Target, the phage tail assembly chaperone protein (E, or 41 or 14) of Moraxella cuniculi DSM 21768, possibly a single domain: MSKFTRDTLLKAIAKPAKPKQVTVGDQSFYIRKISVKEQSELAKLNDGKDADVFQGVANLALVGLSDEDGNQLLTTDDLDAVLQMPVEMLFGLADQINHFNGFNKTVETAEKN

Starting antibody Fv: VH: DVQLQESGPSLVKPSQTLSLTCSVTGDTRNSYIWSWIRKFPGNRLEYMGYVLLRDLTYYNPSLKSRISITRDTSKNQYYLDLNSVTTEDTATYYCANYLGEYWGQGTLVTVSA VL: DIVLTQSPATLSVTPGNSVSLSCRASQSRKDKLHWYQQKSHESPRLLIKYVSELESGIPSRFRGRGRGTRFRLSINSVETEDFGMYFCQQTSGYSYTFGGGTKLEIK

Co-folded model of the target and the binder:
């Protein structure tokens, strides 16, 4: 059994959290917890000059889709592919990821304007 | 193809909460962002805010401390609550989708002692 | 915040003449600028989306153009049914705003 030390703590928190399997329509996906660093990167993507709500939904899917082990499945290079998903599937995935990560707070978006 | 209709009181006293319901019918597969907009006497429009996904919201900063927009997907309804109203909140209130392809008929709400 | 300034506030025109309505943004917009019409006692109606895309069912006498901070709505040969309020709207980012409106009235 590991001692509770600085090194064992840092090693434990470096591991990906367990992903969640979800179903949207007839398709199954894994979704993941988004780290503080990844959430900051997502915020930067969503603050881009040409950002809008649809690209924001797609960015959430890019960061929140997971392999079976909790690793990020997609990168920003996959944005065009994600934007070609059926709207109901993309929004359904984004809803599941948002709920899993607790991103339903309004304060952060309203104050920036 | 999509129909929206506002319902709620036409008269509200100052300091009370204005509560409105938007009922949505028809094919909503391509409409995922649901908004509230108001028109003041003198024909000025104000975008109040919107809800998307399960409960992700964005609010006009001028209303942030007083506004709440929620939805009940099982009833195909979404709601506006505006707290602490004054006579300056007298307006015609509309529900609409993201780009205003579909609008409700509008409901006049008068705030008067 | 993005401020949209519409001018003129009121435009008087004889049916059959053409008009152009102005919308100026406080910051550069790319393609997230839309135009609405609102006649008396009616809900707003989307005319043009993304600067220049005519909404289905809208007469071709309506035309949008612009880039950067300057946008215009043109109505070729105004008809009596065209009188009412016209609003521009921006949907860049997350905070959406309307212009102050232009009233188009019979001369």
């Amino acid at each position: 059994m590991s001692k509770f030390t600085r090194d064992t703590l840092l090693k434990a928190i470096a591991k990906p959290a367990k992903p969640k399997q979800v179903t949207v329509g007839d398709q199954s996906f894994y979704i993941r917890k988004i780290s503080v660093k990844e959430q900051s990167e997502l915020a930067k993507l969503n603050d881009g000059k040409d950002a809008d709500v649809f690209q924001g939904v797609a960015n959430l899917a890019l960061v929140g889709l997971s392999d079976e082990d909790g690793n990020q499945l997609l990168t920003t290079d996959d944005l065009d592919a994600v934007l070609q998903m059926p709207v109901e599937m993309l929004f359904g995935l984004a809803d599941q990821i948002n709920h899993f990560n607790g991103f339903n707070k309004t304060v952060e978006t309203a104050e920036k304007n | 193809d999509v129909q929206l209709q506002e319902s709620g009181p036409s008269l509200v006293k100052p300091s009370q909460t204005l509560s409105l319901t938007c009922s949505v019918t028809g094919d909503t597969r391509n409409s995922y962002i649901w908004s509230w907009i108001r028109k003041f006497p003198g024909n000025r429009l104000e975008y109040m805010g919107y809800v998307l996904l399960r409960d992700l919201t964005y609010y006009n900063p001028s209303l942030k401390s007083r506004i709440s927009i929620t939805r009940d997907t099982s009833k195909n309804q979404y709601y506006l609550d505006l707290n602490s109203v004054t006579t300056e909140d007298t307006a015609t209130y509309y529900c609409a989708n993201y780009l205003g392809e579909y609008w409700g008929q509008g409901t006049l709400v008068t705030v008067s002692a | 915040d993005i401020v949209l300034t519409q001018s003129p506030a009121t435009l008087s025109v004889t049916p059959g003449n053409s008009v152009s309505l102005s919308c100026r943004a406080s910051q550069s917009r790319k393609d997230k600028l839309h135009w609405y019409q609102q006649k008396s006692h009616e809900s707003p109606r989307l005319l043009i989306k993304y600067v220049s895309e005519l909404e289905s069912g809208i007469p071709s006498r309506f035309r949008g153009r612009g880039r950067g901070t300057r946008f215009r709505l043109s109505i070729n040969s105004v008809e009596t049914e065209d009188f009412g309020m016209y609003f521009c709207q921006q949907t860049s980012g997350y905070s959406y705003t309307f212009g102050g409106g232009t009233k188009l009235e019979i001369k």

The site combines helical surfaces, around V53 and F54 and from V87 to H99, with loops around D50 and N104. Antibody residues carry HC (heavy chain) or LC (light chain) and are numbered sequentially along each chain; unprefixed residues are the target's. Initially HC Y32, HC I33, HC L52, HC L53 and HC Y98 cover the hydrophobic residues V53, F54 and F91. HC R54 pairs with D95, and the light chain meets the acidic D50–D52 loop. All structures and binding effects here are a prediction model's estimates, and nothing has been measured.

Trial 1. When HC L52→M, HC L53→W and HC Y58→K are introduced, the predicted complex is far weaker. The original leucines rest on V53 and on F91, A94 and D95 respectively, while HC Y58 only grazes T109. The variant has no reliable placement. Tryptophan may be too bulky here, but the mutations cannot be separated, and the starting design remains the current lead.

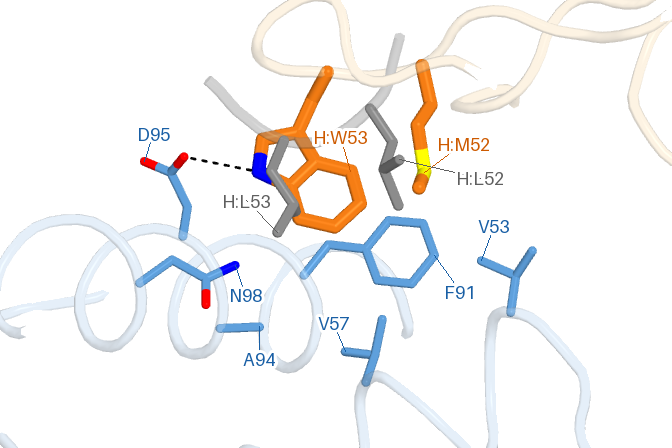
HC L53→W and HC L52→M near V53, F91, A94 and D95, with old side chains gray, new ones orange and target residues blue. Only one of the repeated predictions is pictured each time, with dashes for its possible hydrogen bonds; only those that persist from model to model count as bonds in the text.

Trial 2. Bottom line on HC R54→F: poorer predicted binding. Arginine forms a salt bridge and a backbone hydrogen bond with D95, and also hydrogen-bonds to H99. With phenylalanine the model finds no dependable binding mode, plausibly because an uncharged ring cannot replace those polar side-chain interactions. The mutation is dropped.

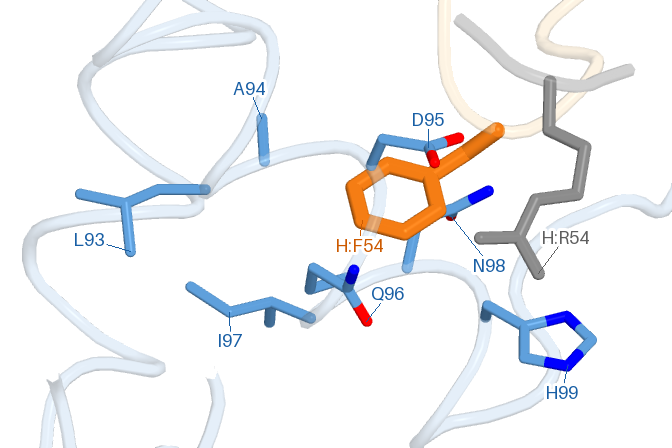
HC R54→F laid onto the earlier pose, beside D95 and H99.

Trial 3. I'd call HC Y32→M with LC K30→S and LC S95→F a predicted winner. Methionine stays against E88 and F91, giving up tyrosine's V87 contact and its hydrogen bond to the E88 backbone. LC S30 loses the salt bridge to D50, and neither residue at LC 95 steadily touches the target. Elsewhere, HC L52 gains F91 and LC Y94 loses its packing against N46. These mostly lost contacts do not explain the gain. All three mutations enter the current lead.

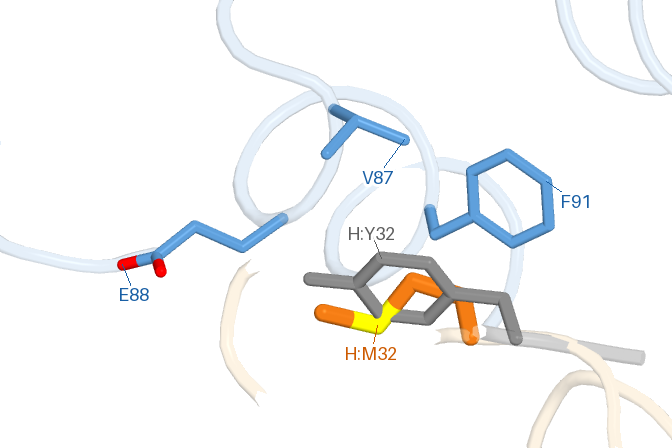
HC Y32→M beside V87, E88 and F91.

Trial 4. With HC R29→N, HC M32→V and LC G93→Y, the modelled complex is much weaker. In the current lead, HC R29 lies against E88, HC M32 against E88 and F91, and LC G93 makes a backbone-to-backbone hydrogen bond with A51. The variant cannot be placed reliably. Shorter heavy-chain residues may fall short of the helix, or tyrosine may crowd the loop. None is kept.

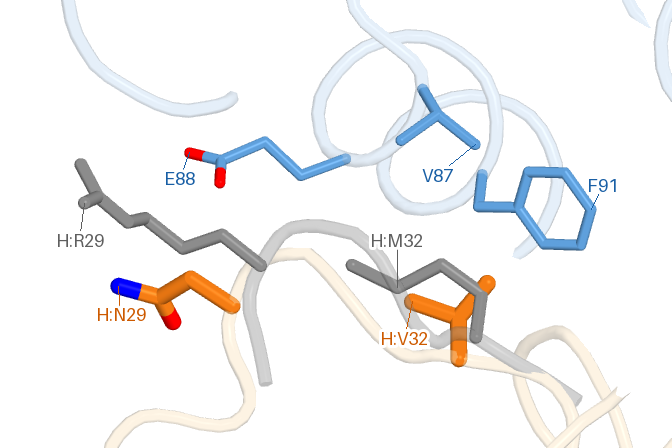
HC M32→V and HC R29→N laid onto the earlier pose, near V87, E88 and F91.

Trial 5. Bottom line on HC R54→H: binding is expected to drop. Histidine still touches and hydrogen-bonds to D95, but the salt bridge, the backbone hydrogen bond and the H99 contacts disappear. Shorter and mostly neutral, it seems only a partial substitute, so arginine stays.

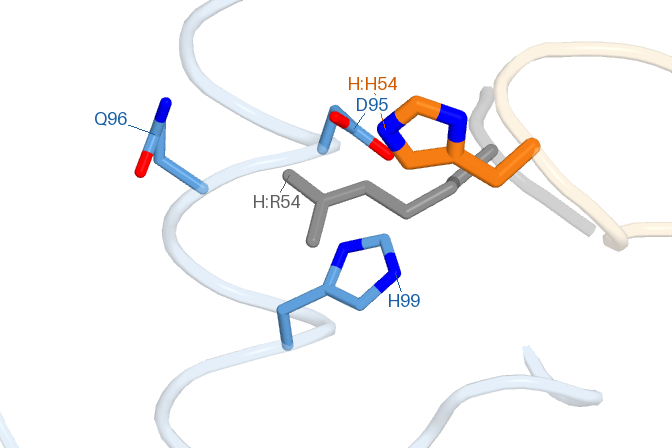
HC R54→H beside D95, Q96 and H99.

Trial 6. I'd call HC R54→G with HC D55→T and LC R29→Y a heavy loser in the prediction. The set removes the arginine that engages D95 and H99 and the aspartate that hydrogen-bonds to N104; LC R29 has no stable contact to lose. No trustworthy pose emerges. Stripping neighbouring polar contacts is a likely cause, and the set is discarded.

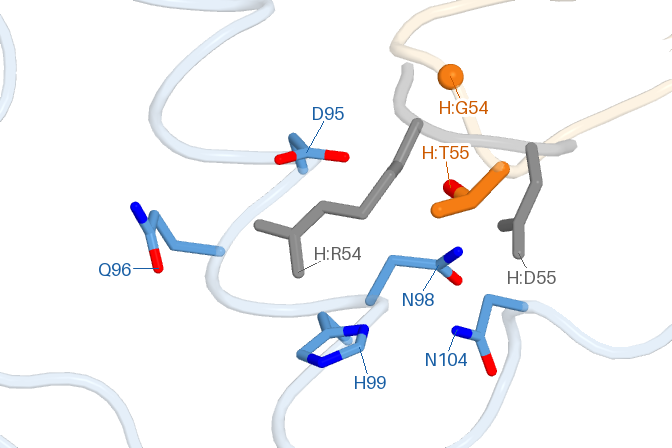
HC D55→T and HC R54→G laid onto the earlier pose, near D95, H99 and N104.

Trial 7. When LC E53→T and LC S92→L go in, the computed complex is tighter. LC 53 stays out of steady contact, but leucine at LC 92 reaches D50, which serine did not. HC Y98 also picks up V53. Added packing may help, as may removing a negative charge from the chain facing an acidic loop. The pair joins the current lead with the credit undivided.

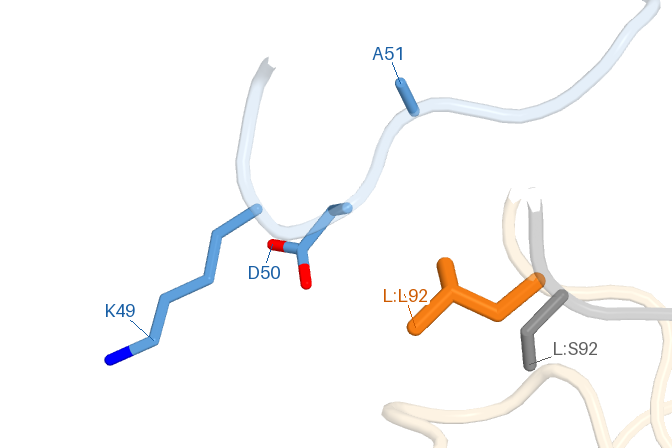
LC S92→L beside K49, D50 and A51.

Trial 8. Bottom line on HC Y59→R with HC Y98→I: far poorer predicted binding. HC Y98 covers V53 and F54 in the current lead, whereas HC Y59 makes no lasting contact. The variant's placement is uncertain, so I cannot tell whether the fault lies in altered packing or an indirect effect of the arginine. Neither is kept.

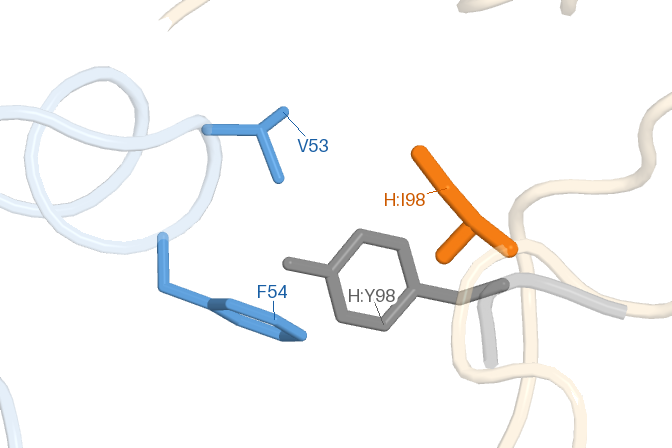
HC Y98→I laid onto the earlier pose, next to V53 and F54.

Trial 9. I'd call LC G93→N with LC F95→Q a big predicted loser. Beforehand, LC G93 bonds to the A51 backbone and LC F95 merely brushes K112. Afterwards there is no convincing pose. This is another failed set that replaces the glycine, hinting that a side chain is unwelcome there. Both mutations are dropped.

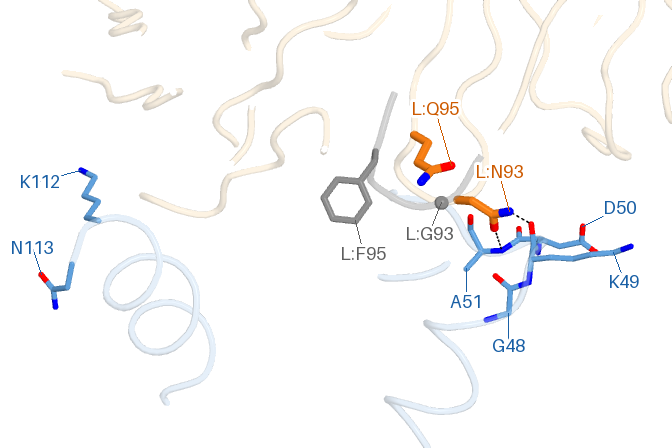
LC G93→N and LC F95→Q, with D50, A51 and K112.

Trial 10. When LC T91→S and LC Y94→F are introduced, the predicted complex is essentially no different. LC 91 skims D52 either way. Phenylalanine keeps tyrosine's contact with V53 and adds N46, suggesting that the hydroxyl is dispensable in this setting. The current lead is unchanged.

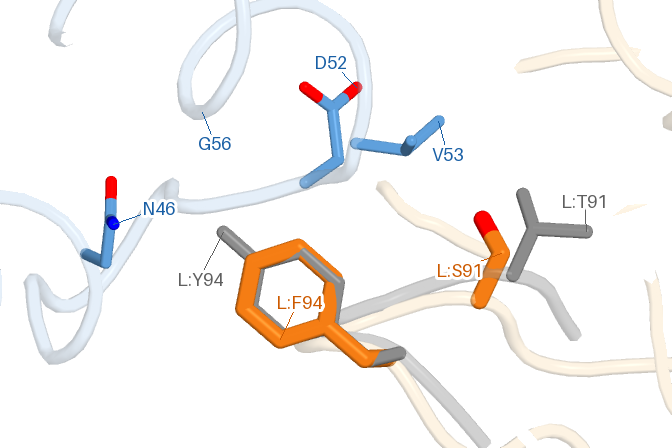
LC Y94→F and LC T91→S near N46, D52 and V53.

Trial 11. Bottom line on HC L56→P with LC F95→L: weaker modelled binding. Faint contacts from HC 56 to N104 and from LC 95 to K112 vanish. HC L53 also loses A94, and HC R54 loses its packing and backbone hydrogen bond with D95, although LC K32 gains a bond to the D50 backbone. Proline may distort the heavy-chain loop. The pair is rejected.

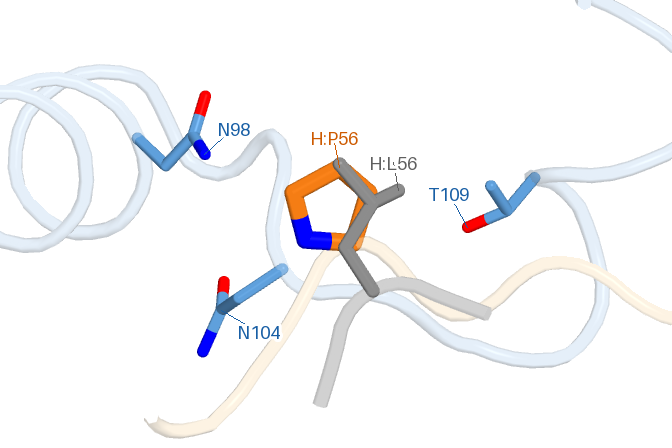
HC L56→P near N98, N104 and T109.

Trial 12. I'd call HC L56→M a loser for predicted binding. Leucine lightly touches N98 and N104, and methionine keeps only the glancing N98 contact. HC R54 again loses its backbone hydrogen bond to D95. In this background, the substitution seems to unsettle the loop without adding packing, and it is not kept.

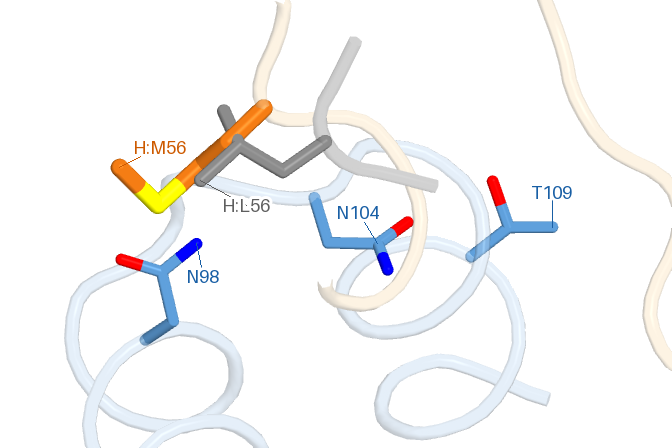
HC L56→M near N98, N104 and T109.

Trial 13. With HC Y58→N and HC Y98→V, the computed complex is about as tight as before. HC 58 has no steady contact in either form. Valine keeps F54 but loses V53, while HC L99 gains F54 and LC Y94 hydrogen-bonds to the N46 backbone, perhaps compensating. Losing the HC 98 ring is therefore unlikely to explain trial 8 by itself. The current lead stands.

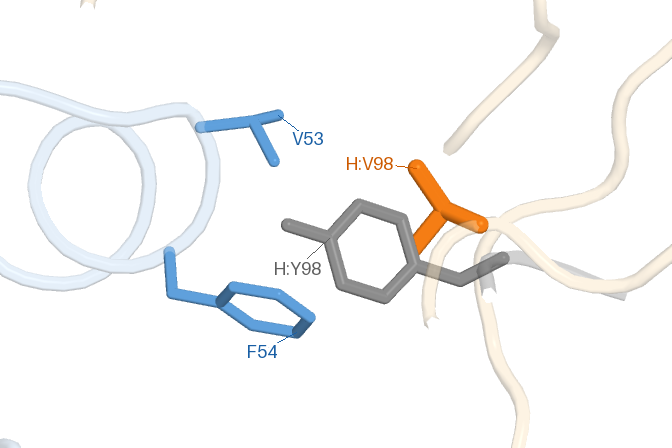
HC Y98→V against V53 and F54.

Trial 14. Bottom line on LC G93→R: much poorer expected binding. Glycine's backbone bond to A51 gives way to a complex the model cannot settle, even though arginine might seem suited to an acidic loop. This isolated mutation suggests that the close backbone approach needs glycine's small size or flexibility, consistent with trials 4 and 9. Glycine stays.

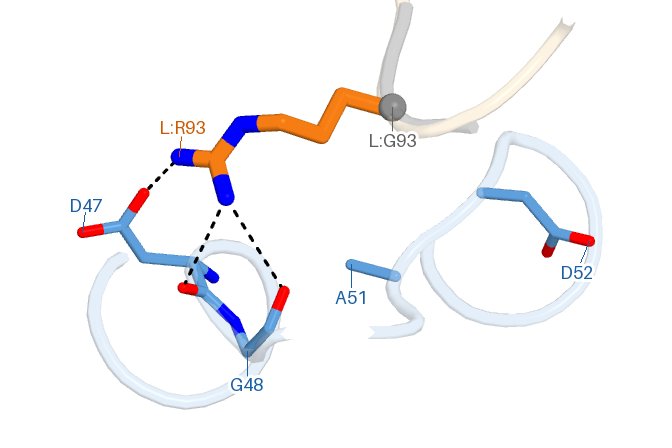
LC G93→R near D47, G48, A51 and D52.

Trial 15. I'd call HC R54→T a severe loser in the model. Threonine touches A94 and D95 but loses the salt bridge, the backbone hydrogen bond and H99. The antibody shifts, with HC R29 leaving E88 and HC L53 leaving A94 and D95. Arginine, which is retained, appears to help position the wider interface.

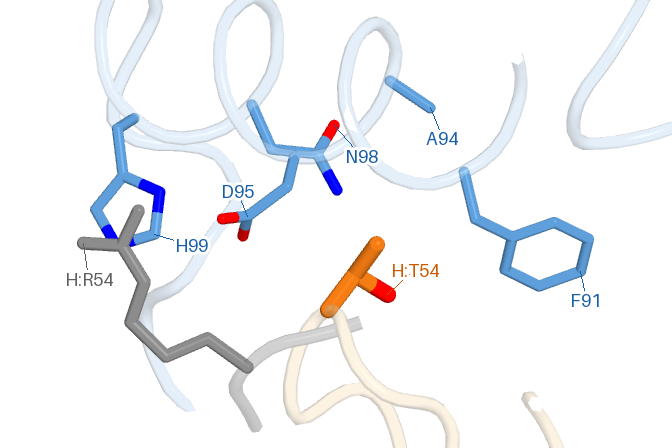
HC R54→T near F91, A94, D95 and H99.

Trial 16. When HC R54→G is introduced alone, the predicted complex is weaker. Arginine's hold on D95 and H99 shrinks to a marginal D95 contact, and the pose moves. The penalty is smaller than with threonine, so side-chain length alone does not set the cost, but both lack the charge pairing. The mutation is discarded.

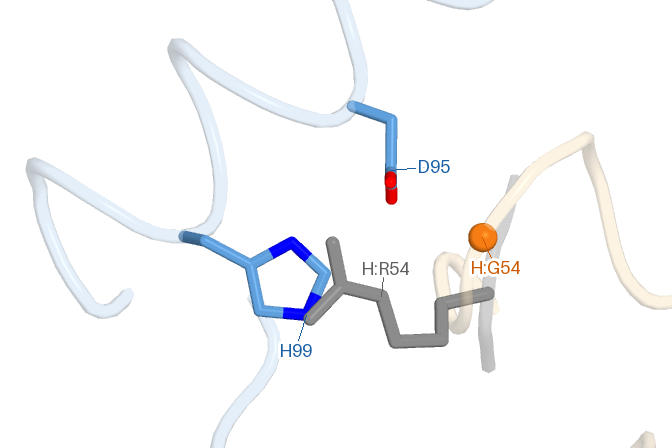
HC R54→G beside D95 and H99.

Trial 17. Bottom line on LC Y96→A: improved predicted binding. Tyrosine only grazes V53, and alanine makes no steady contact. However, LC G93 gains a backbone-to-backbone hydrogen bond with V53, and HC L99 now rests on F54. Removing the ring probably lets neighbouring residues settle closer to the target. Alanine enters the current lead.

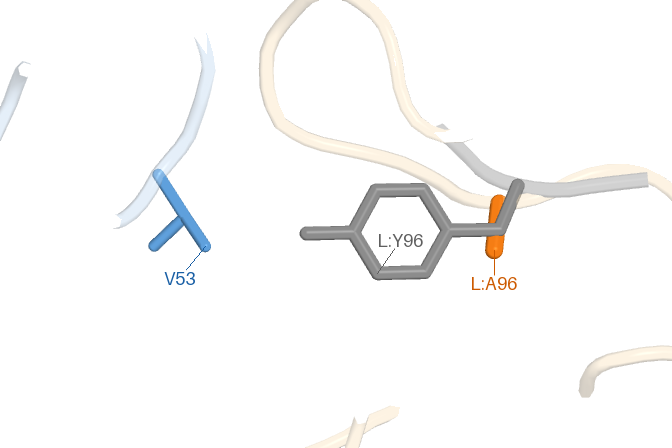
LC Y96→A beside V53.

Trial 18. I'd call HC L52→Y with HC L53→F and HC L56→M a winner for predicted binding. HC Y52 sits firmly on V53, V57 and F91, which leucine only skimmed. HC F53 keeps A94, D95 and N98 and adds V57, L60 and F91. HC M56 meets N98 and N104, where leucine now had no steady contact. LC K32 gains a bond to the D50 backbone, while HC R54 loses its backbone bond to D95 and HC L99 leaves F54.

The rings plausibly fill the hydrophobic surface between the helices. Since HC L56→M was unfavourable alone in an earlier background, it may either depend on its new neighbours or be a cost they outweigh. All three are carried forward.

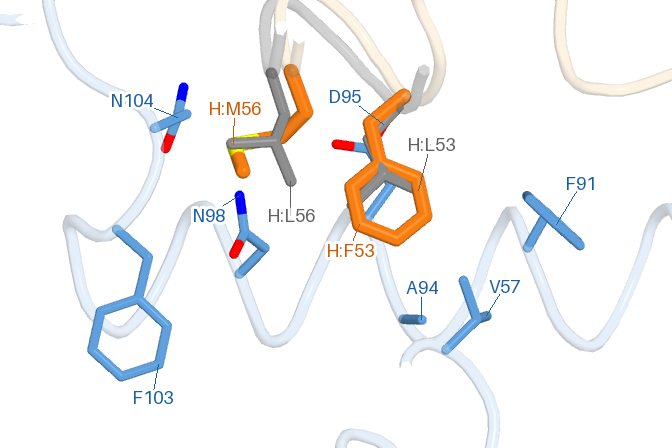
HC L53→F and HC L56→M near V57, F91, A94, D95, N98 and N104.

This design is the best overall, with a confidently modelled interface and far better predicted binding than the start. It carries HC Y32→M, HC L52→Y, HC L53→F, HC L56→M, LC K30→S, LC E53→T, LC S92→L, LC S95→F and LC Y96→A.

Final Fv: VH: DVQLQESGPSLVKPSQTLSLTCSVTGDTRNSMIWSWIRKFPGNRLEYMGYVYFRDMTYYNPSLKSRISITRDTSKNQYYLDLNSVTTEDTATYYCANYLGEYWGQGTLVTVSA VL: DIVLTQSPATLSVTPGNSVSLSCRASQSRSDKLHWYQQKSHESPRLLIKYVSTLESGIPSRFRGRGRGTRFRLSINSVETEDFGMYFCQQTLGYFATFGGGTKLEIK

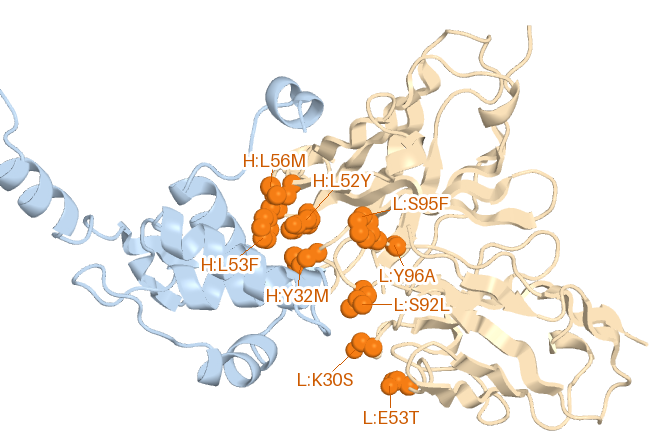
The whole final complex, with the target pale blue, the antibody pale orange and side chains that differ from the start as orange spheres.

For this target, the predictions favor broad hydrophobic coverage of V53, F54, V57, L60 and F91. HC Y52 and HC F53, tested together, supply aromatic rings, supported by HC M32, HC I33, HC Y98 and LC Y94. There is some latitude at the last two, where paired trials tolerate valine and phenylalanine respectively. Beside this patch, D95 calls for a long, positively charged partner, and HC R54 outperforms every replacement tried.

At the D50–D52 loop, the predictions favor glycine at LC 93 for its backbone bond to A51, with LC L92 and LC K32 alongside and a small residue at LC 96. They argue against replacing HC R54, adding a side chain at LC 93, or changing HC L56 without regard to its neighbours. Tryptophan at HC 53 and proline at HC 56 also deserve caution, though each appears only in an unfavourable combination.